# Fitting a nanobody to the greasy loop and hydrophobic patch of RsfS

How does a binder grip a surface that is both oily and polar? On the bacterial ribosomal silencing factor RsfS, this site combines an isoleucine-rich loop, a hydrophobic patch of strand and helix, and scattered acidic side chains. Covering the oily parts displaces water, but any polar group buried along with them needs a new partner.

Target sequence: MGPSESPGGKVVIDLDSLEKVRIIASTVRDKKAKDVTVLELKEISIITDYFVVCSGESTTQVRAIVDHIEERLRSQGFRPAGVEGYRNSQWILMDFGDVIVHVFEDETRKFYTIEKLWLDAPRIEI

Starting nanobody: QVQLQESGGGLVQAGGSLRLSCAASGNTSSIFSMGWYRQAPGKEREFVAAIDLLGITKYADSVKGRFTISRDNAKNTVYLQMNSLKPEDTAVYYCASNRNKYWGQGTQVTVSS

All structures and binding effects here are inferred by computation, and none is an experimental observation. Numbering runs sequentially along each chain and follows no antibody scheme. Substitutions are always in the binder, and RsfS residues are marked as the target's.

Initially, the binder's CDR1 and CDR3 meet the loop spanning target Lys42 to Asp49. CDR2 touches that loop too, and extends over the patch around target Phe51 and Trp118. Each variant is made from the running best and compared with it.

## CDR1 and CDR2 along the target loop

What happens when Ile51 to Tyr puts an aromatic ring in CDR2?

Result: Computed binding is essentially unchanged, so the starting design stays. Either side chain only grazes target Ile47, which suggests that this position contributes little directly. Nearby, binder Ile56 gains contact with target Ile47, while binder Leu54 loses target Leu117.

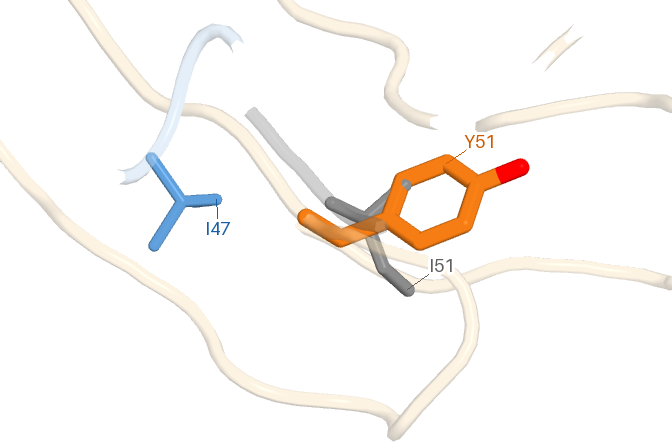
Ile51 to Tyr beside target Ile47, with the old side chain gray, the new one orange and target residues blue. These views use one predicted model apiece and draw its polar contacts as dashes; only those that persist from model to model count as bonds in the text.

How does Ser33 to Arg, in CDR1, fare?

Result: The variant is expected to be a much weaker binder and is dropped. Serine rests against target Ser45 and Ile46 and hydrogen-bonds to the backbone of target Ile44 and Ile46. With arginine, no reliable binding pose emerges, probably because the long, charged side chain cannot fit so close to the loop.

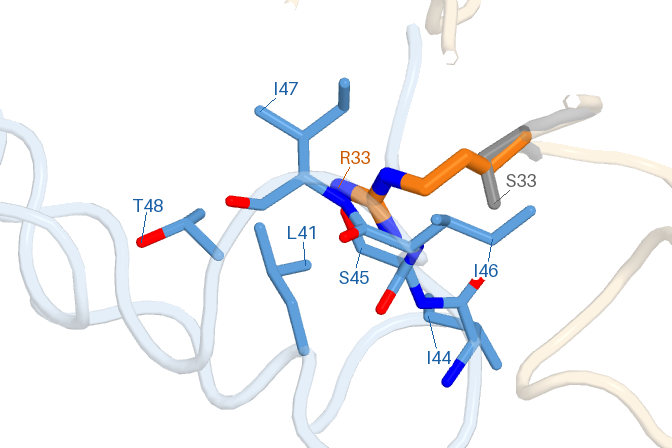
Ser33 to Arg, overlaid on the earlier pose, with target Leu41 and Ile44 to Thr48.

What comes of pairing Phe32 to Val in CDR1 with Ile51 to Thr in CDR2?

Result: Computed binding goes up, and this becomes the running best. Val32 keeps phenylalanine's contact with target Ile44 and adds target Trp118, while Thr51 remains peripheral. Binder Ile56 picks up target Ile47, and binder Arg99 picks up target Glu43 and Ile44. The smaller side chains may let the loops settle closer, though neither substitution is tested alone.

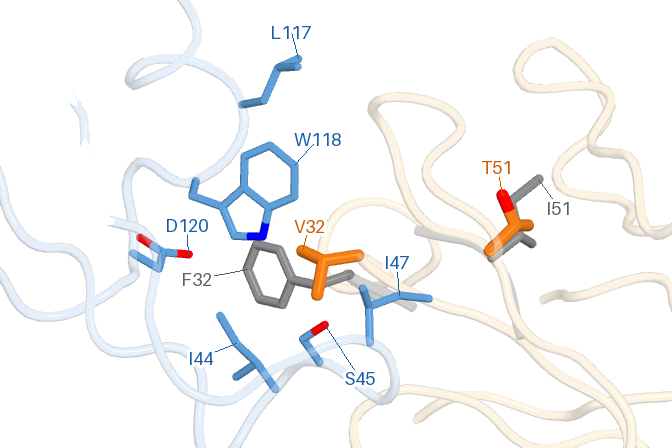
Phe32 to Val and Ile51 to Thr, with target Ile44, Ile47 and Trp118.

What about Val32 to Tyr, Leu53 to Ile and Ser97 to Val, one in each CDR?

Result: This variant is superior by the score, and all three substitutions carry forward. Tyr32 retains target Ile44 and Trp118 and also reaches target Asp120, hydrogen-bonding to its side chain and backbone. Ile53 lies against target Leu117 and Trp118, as leucine does, and position 97 still only brushes target Ile46. Binder Arg99 loses target Ile44. Tyrosine's oily ring and polar tip offer a plausible explanation, but the credit belongs to the set.

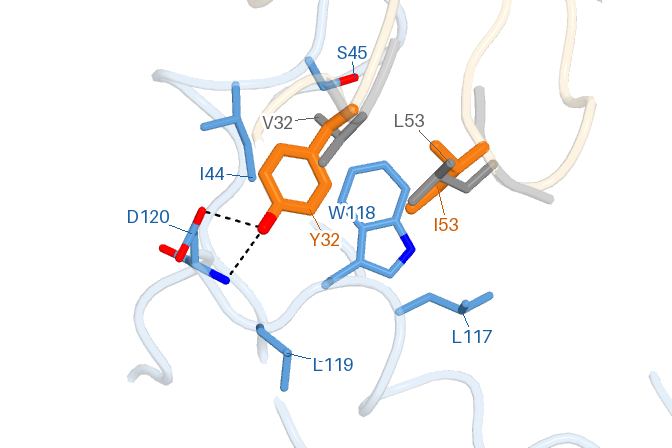
Val32 to Tyr and Leu53 to Ile, with target Ile44, Leu117, Trp118 and Asp120.

## CDR3 and the rim of the interface

How does the design respond to Ser33 to Val, Val97 to Thr and Arg99 to Lys?

Result: The score is about level, and the running best stands. Val33 gives up serine's hydrogen bonds but sits against target Ser45 and Ile47, and Thr97 makes no lasting contact. Arg99 hydrogen-bonds to the backbone of target Lys42, Ser45 and Thr48 and forms a salt bridge with target Asp49. Of these, lysine keeps only the Lys42 bond, adding a backbone-to-backbone bond with target Ile44. Binder Lys58 loses its salt bridge to target Asp95 but gains a bond to the backbone of target Ile46. The new contacts may offset the losses.

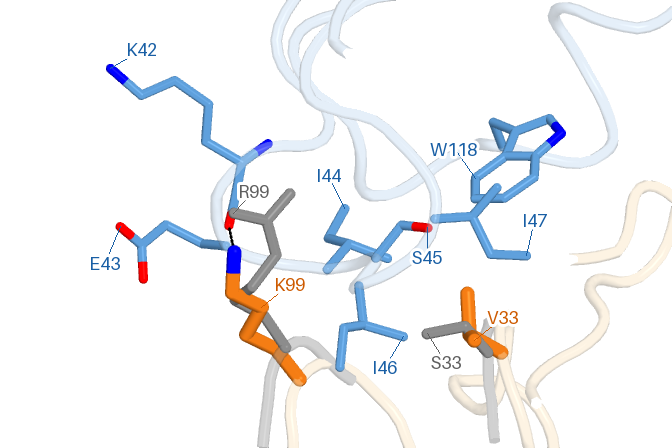
Arg99 to Lys and Ser33 to Val, with target Lys42 to Ile47.

What is the effect of Ser30 to Ile in CDR1 with Thr57 to Ser in CDR2?

Result: Computed binding goes down, and neither is kept. Ser30 skims target Asp120, whereas isoleucine has no consistent partner. Position 57 grazes target Ile47 either way. Such marginal contacts do not explain the decline.

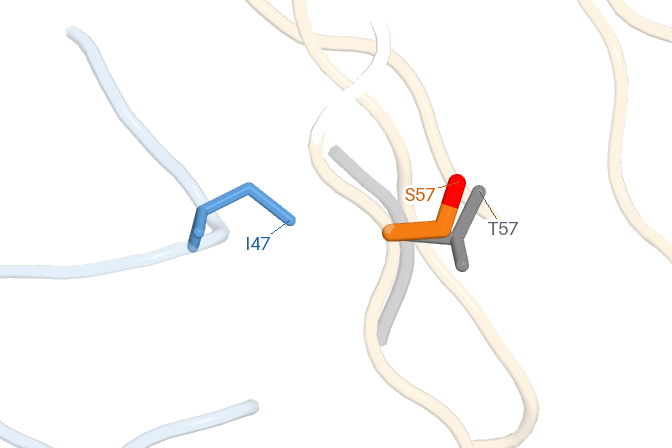
Thr57 to Ser beside target Ile47.

What if Leu54 to Asn in CDR2 accompanies Asn98 to Thr and Asn100 to Tyr in CDR3?

Result: The variant is far inferior by the score and is set aside. No dependable pose is found. In the running best, Leu54 covers target Phe51, Ile114 and Trp118, Asn98 leans on target Ile44, and Asn100 just reaches target Ile46. A polar amide would suit that oily patch poorly, although the CDR3 substitutions could also be responsible.

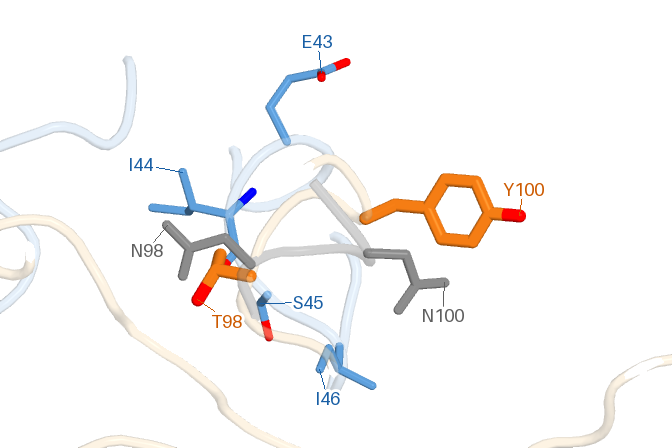
Asn100 to Tyr and Asn98 to Thr, overlaid on the earlier pose, with target Glu43 to Ile46.

How do Tyr32 to Trp and Asn100 to Val compare with the running best?

Result: A much weaker binder is expected, so the pair is discarded. Trp32 keeps tyrosine's packing partners and adds target Leu117, but the hydrogen bonds to target Asp120 disappear. Val100 stays marginal, and binder Arg99 loses target Glu43. Covering an acidic group with a bulky ring that leaves it unpaired may be costly, though the two substitutions cannot be separated.

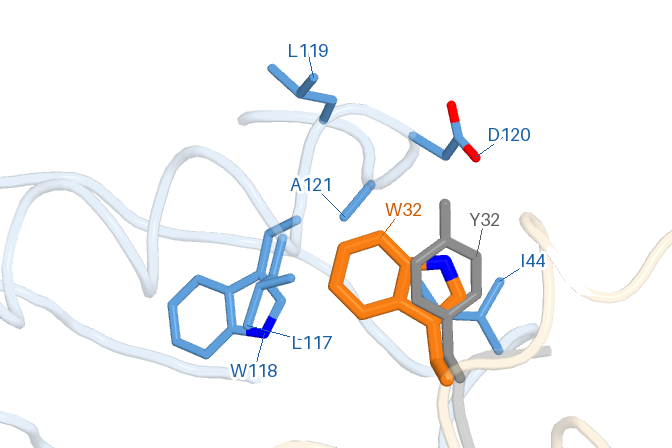
Tyr32 to Trp, with target Ile44 and Leu117 to Ala121.

What follows from Ser33 to Asn and Met34 to Leu in CDR1, plus Ala96 to Gln in CDR3?

Result: Computed binding goes down sharply, leaving the running best in place. Asn33 touches only target Ser45 and makes none of serine's hydrogen bonds. Position 34 loses its faint contact with target Ile46, while position 96 keeps its own. Binder Ile56 loses target Ile47, and binder Lys58 trades its salt bridge for a backbone bond. Unlike valine, asparagine may crowd the loop with an unsatisfied polar group.

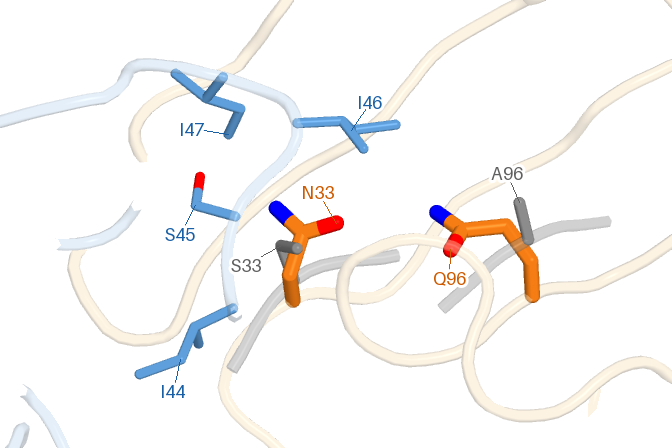
Ser33 to Asn and Ala96 to Gln, with target Ile44 to Ile47.

## CDR2 and the flanking loops

What does Leu54 to Ile do on its own?

Result: The variant is expected to be a stronger binder and becomes the running best. Isoleucine keeps target Phe51 and Ile114 but gives up target Trp118, so extra contact is not the explanation. Its branch nearer the backbone may fit the patch better or steady CDR2.

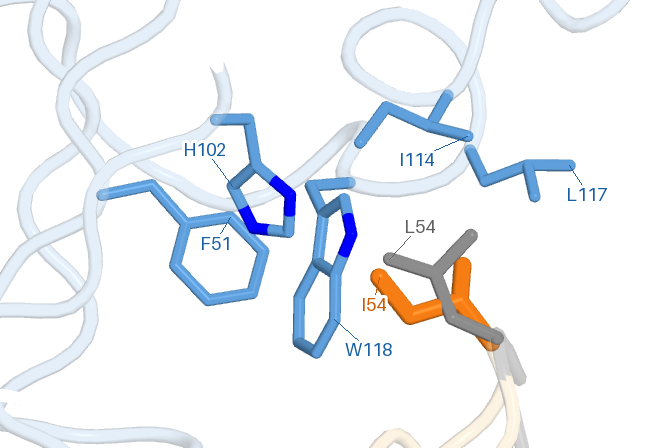
Leu54 to Ile, with target Phe51, Ile114, Leu117 and Trp118.

How do Asp52 to Glu and Ile56 to Leu, both in CDR2, turn out?

Result: The pair is far inferior by the score and is not retained. Asp52 lies against target Ile47 and Trp118. The longer glutamate leaves the tryptophan and hydrogen-bonds to target Ser45 and the backbone of target Ile47. Leu56 keeps target Phe51 and Leu93 but loses target Ile47 and Ile100. Binder Ser33 and Lys58 also lose polar contacts, so these conservative substitutions appear to disturb a close fit.

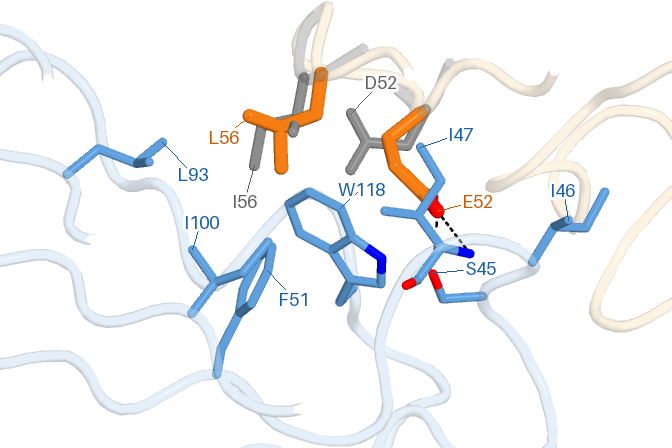
Ile56 to Leu and Asp52 to Glu, with target Ser45, Ile47, Phe51, Leu93 and Ile100.

What happens with Gly35 to Tyr at the end of CDR1 and Lys58 to Val in CDR2?

Result: Computed binding falls steeply, and both are dropped. The variant has no credible pose. Gly35 sits at the edge of target Ile46, where a ring may not fit. Valine cannot reproduce lysine's salt bridge to target Asp95 or its hydrogen bonds to the backbone of target Ile47 and Gly97. Either change could account for the fall.

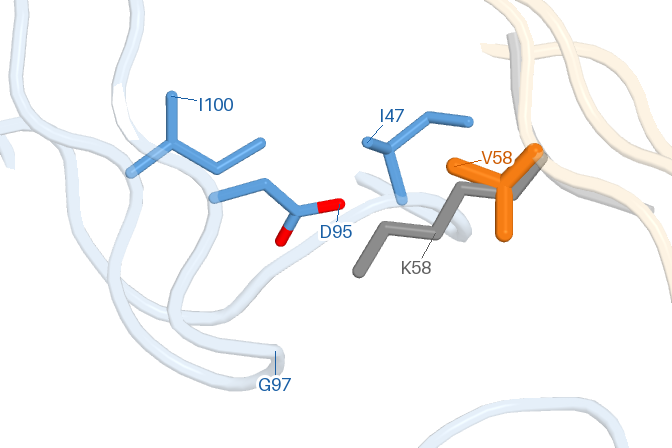
Lys58 to Val, overlaid on the earlier pose, with target Ile47, Asp95, Gly97 and Ile100.

Where do Tyr32 to Asn, Asn98 to Tyr and Arg99 to Tyr lead?

Result: This is expected to be a far weaker binder, and the running best holds. The nanobody adopts a different pose. Asn32 hydrogen-bonds to target Asp95 instead of Asp120, and Tyr98 moves to target Glu84 and Leu93. Tyr99 occupies the patch around target Phe51, Leu93 and Ile100. These contacts apparently fail to replace those that Tyr32 and Arg99 make in the original orientation.

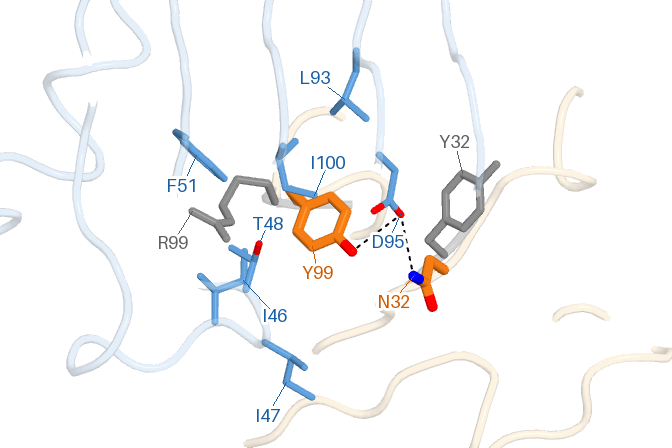
Arg99 to Tyr and Tyr32 to Asn, with the earlier binder overlaid on the new pose, near target Phe51, Leu93, Asp95 and Ile100.

## The region around target Trp118

How does Ile53 to Thr, in CDR2, affect the design?

Result: It is inferior by the score, so isoleucine stays. Isoleucine nestles against target Leu117 and Trp118, which threonine scarcely reaches. Both branch near the backbone, so the loss probably reflects threonine's shorter, more polar side chain.

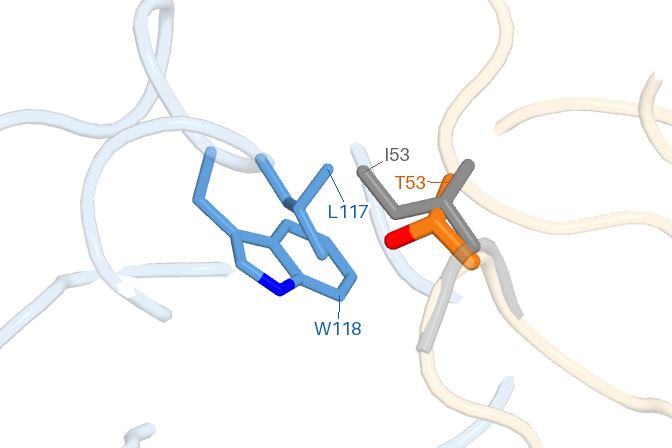
Ile53 to Thr beside target Leu117 and Trp118.

What is the outcome of Tyr32 to Leu, Asp52 to Met and Ile54 to Asn?

Result: Computed binding goes down markedly, and none is carried forward. No trustworthy pose remains to inspect. Leucine lacks the hydroxyl that suits target Asp120, methionine lengthens a side chain beside target Ile47 and Trp118, and asparagine brings polarity to target Phe51 and Ile114. Both variants containing Asn54 lose a reliable pose, which is suggestive, but both carry other substitutions.

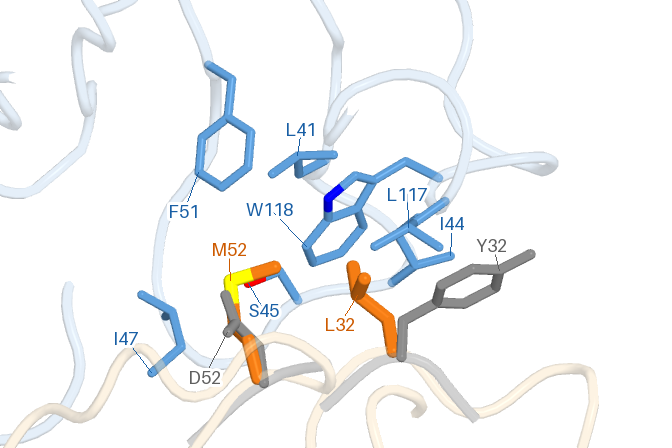
Tyr32 to Leu and Asp52 to Met, overlaid on the earlier pose, with target Ile44, Ile47 and Trp118.

How does Ser33 to Tyr fare by itself?

Result: A much weaker binder is expected, and serine is retained. Tyrosine reaches target Ile47 and Trp118, even hydrogen-bonding to the latter, but loses serine's bonds to the loop backbone. Binder Asp52 loses target Ile47, binder Ile54 shifts from target Phe51 to Trp118, and binder Lys58 loses its salt bridge. The ring seems to wedge CDR2 out of place.

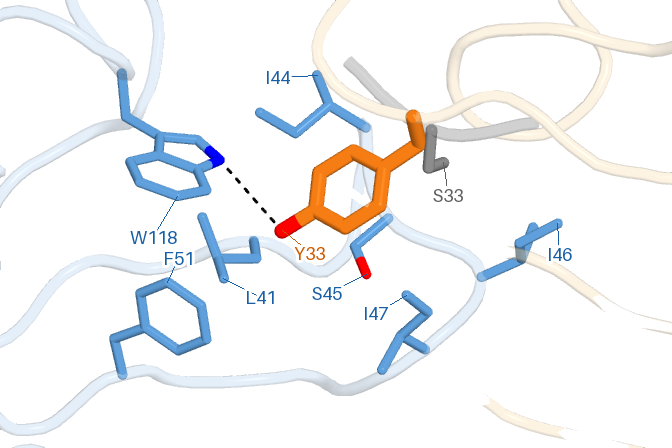
Ser33 to Tyr, with target Ile44 to Ile47, Phe51 and Trp118.

## The whole interface

The overall best design differs from the start by Phe32 to Tyr, Ile51 to Thr, Leu53 to Ile, Leu54 to Ile and Ser97 to Val. It is far superior to the start by the score, and its interface is predicted with confidence.

Final sequence: QVQLQESGGGLVQAGGSLRLSCAASGNTSSIYSMGWYRQAPGKEREFVAATDIIGITKYADSVKGRFTISRDNAKNTVYLQMNSLKPEDTAVYYCAVNRNKYWGQGTQVTVSS

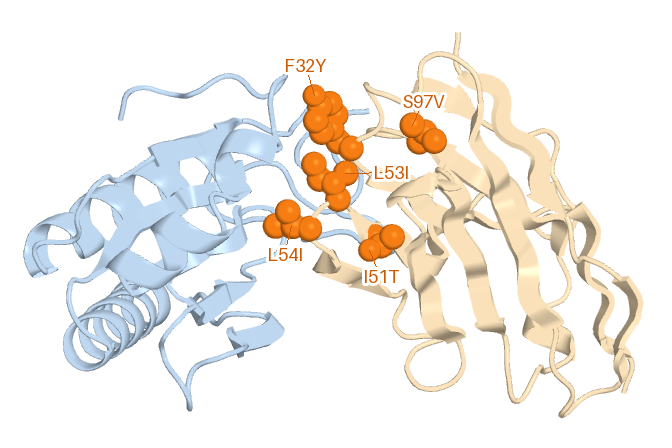
The final complex, with the target pale blue, the binder pale orange and side chains that differ from the start as orange spheres.

The predictions favor branched hydrophobic side chains across CDR2: Ile53 on target Leu117 and Trp118, Ile54 on target Phe51 and Ile114, and Ile56 on target Ile47, Phe51, Leu93 and Ile100. Beside them, they favor a short Asp52 and a Tyr32 that spans target Ile44 and Trp118 while hydrogen-bonding to target Asp120.

Along the target loop, they favor a small residue at binder position 33, with binder Phe47 and Ala50 covering target Ile46. Long, positive side chains at binder positions 58 and 99 bond to the target backbone and pair with target Asp95 and Asp49, although one variant holds level without either salt bridge.

The predictions argue against bulk at binder position 33, polarity at 53 and probably polarity at 54. They favor close fit over added contact, and even a swap between leucine and isoleucine can matter.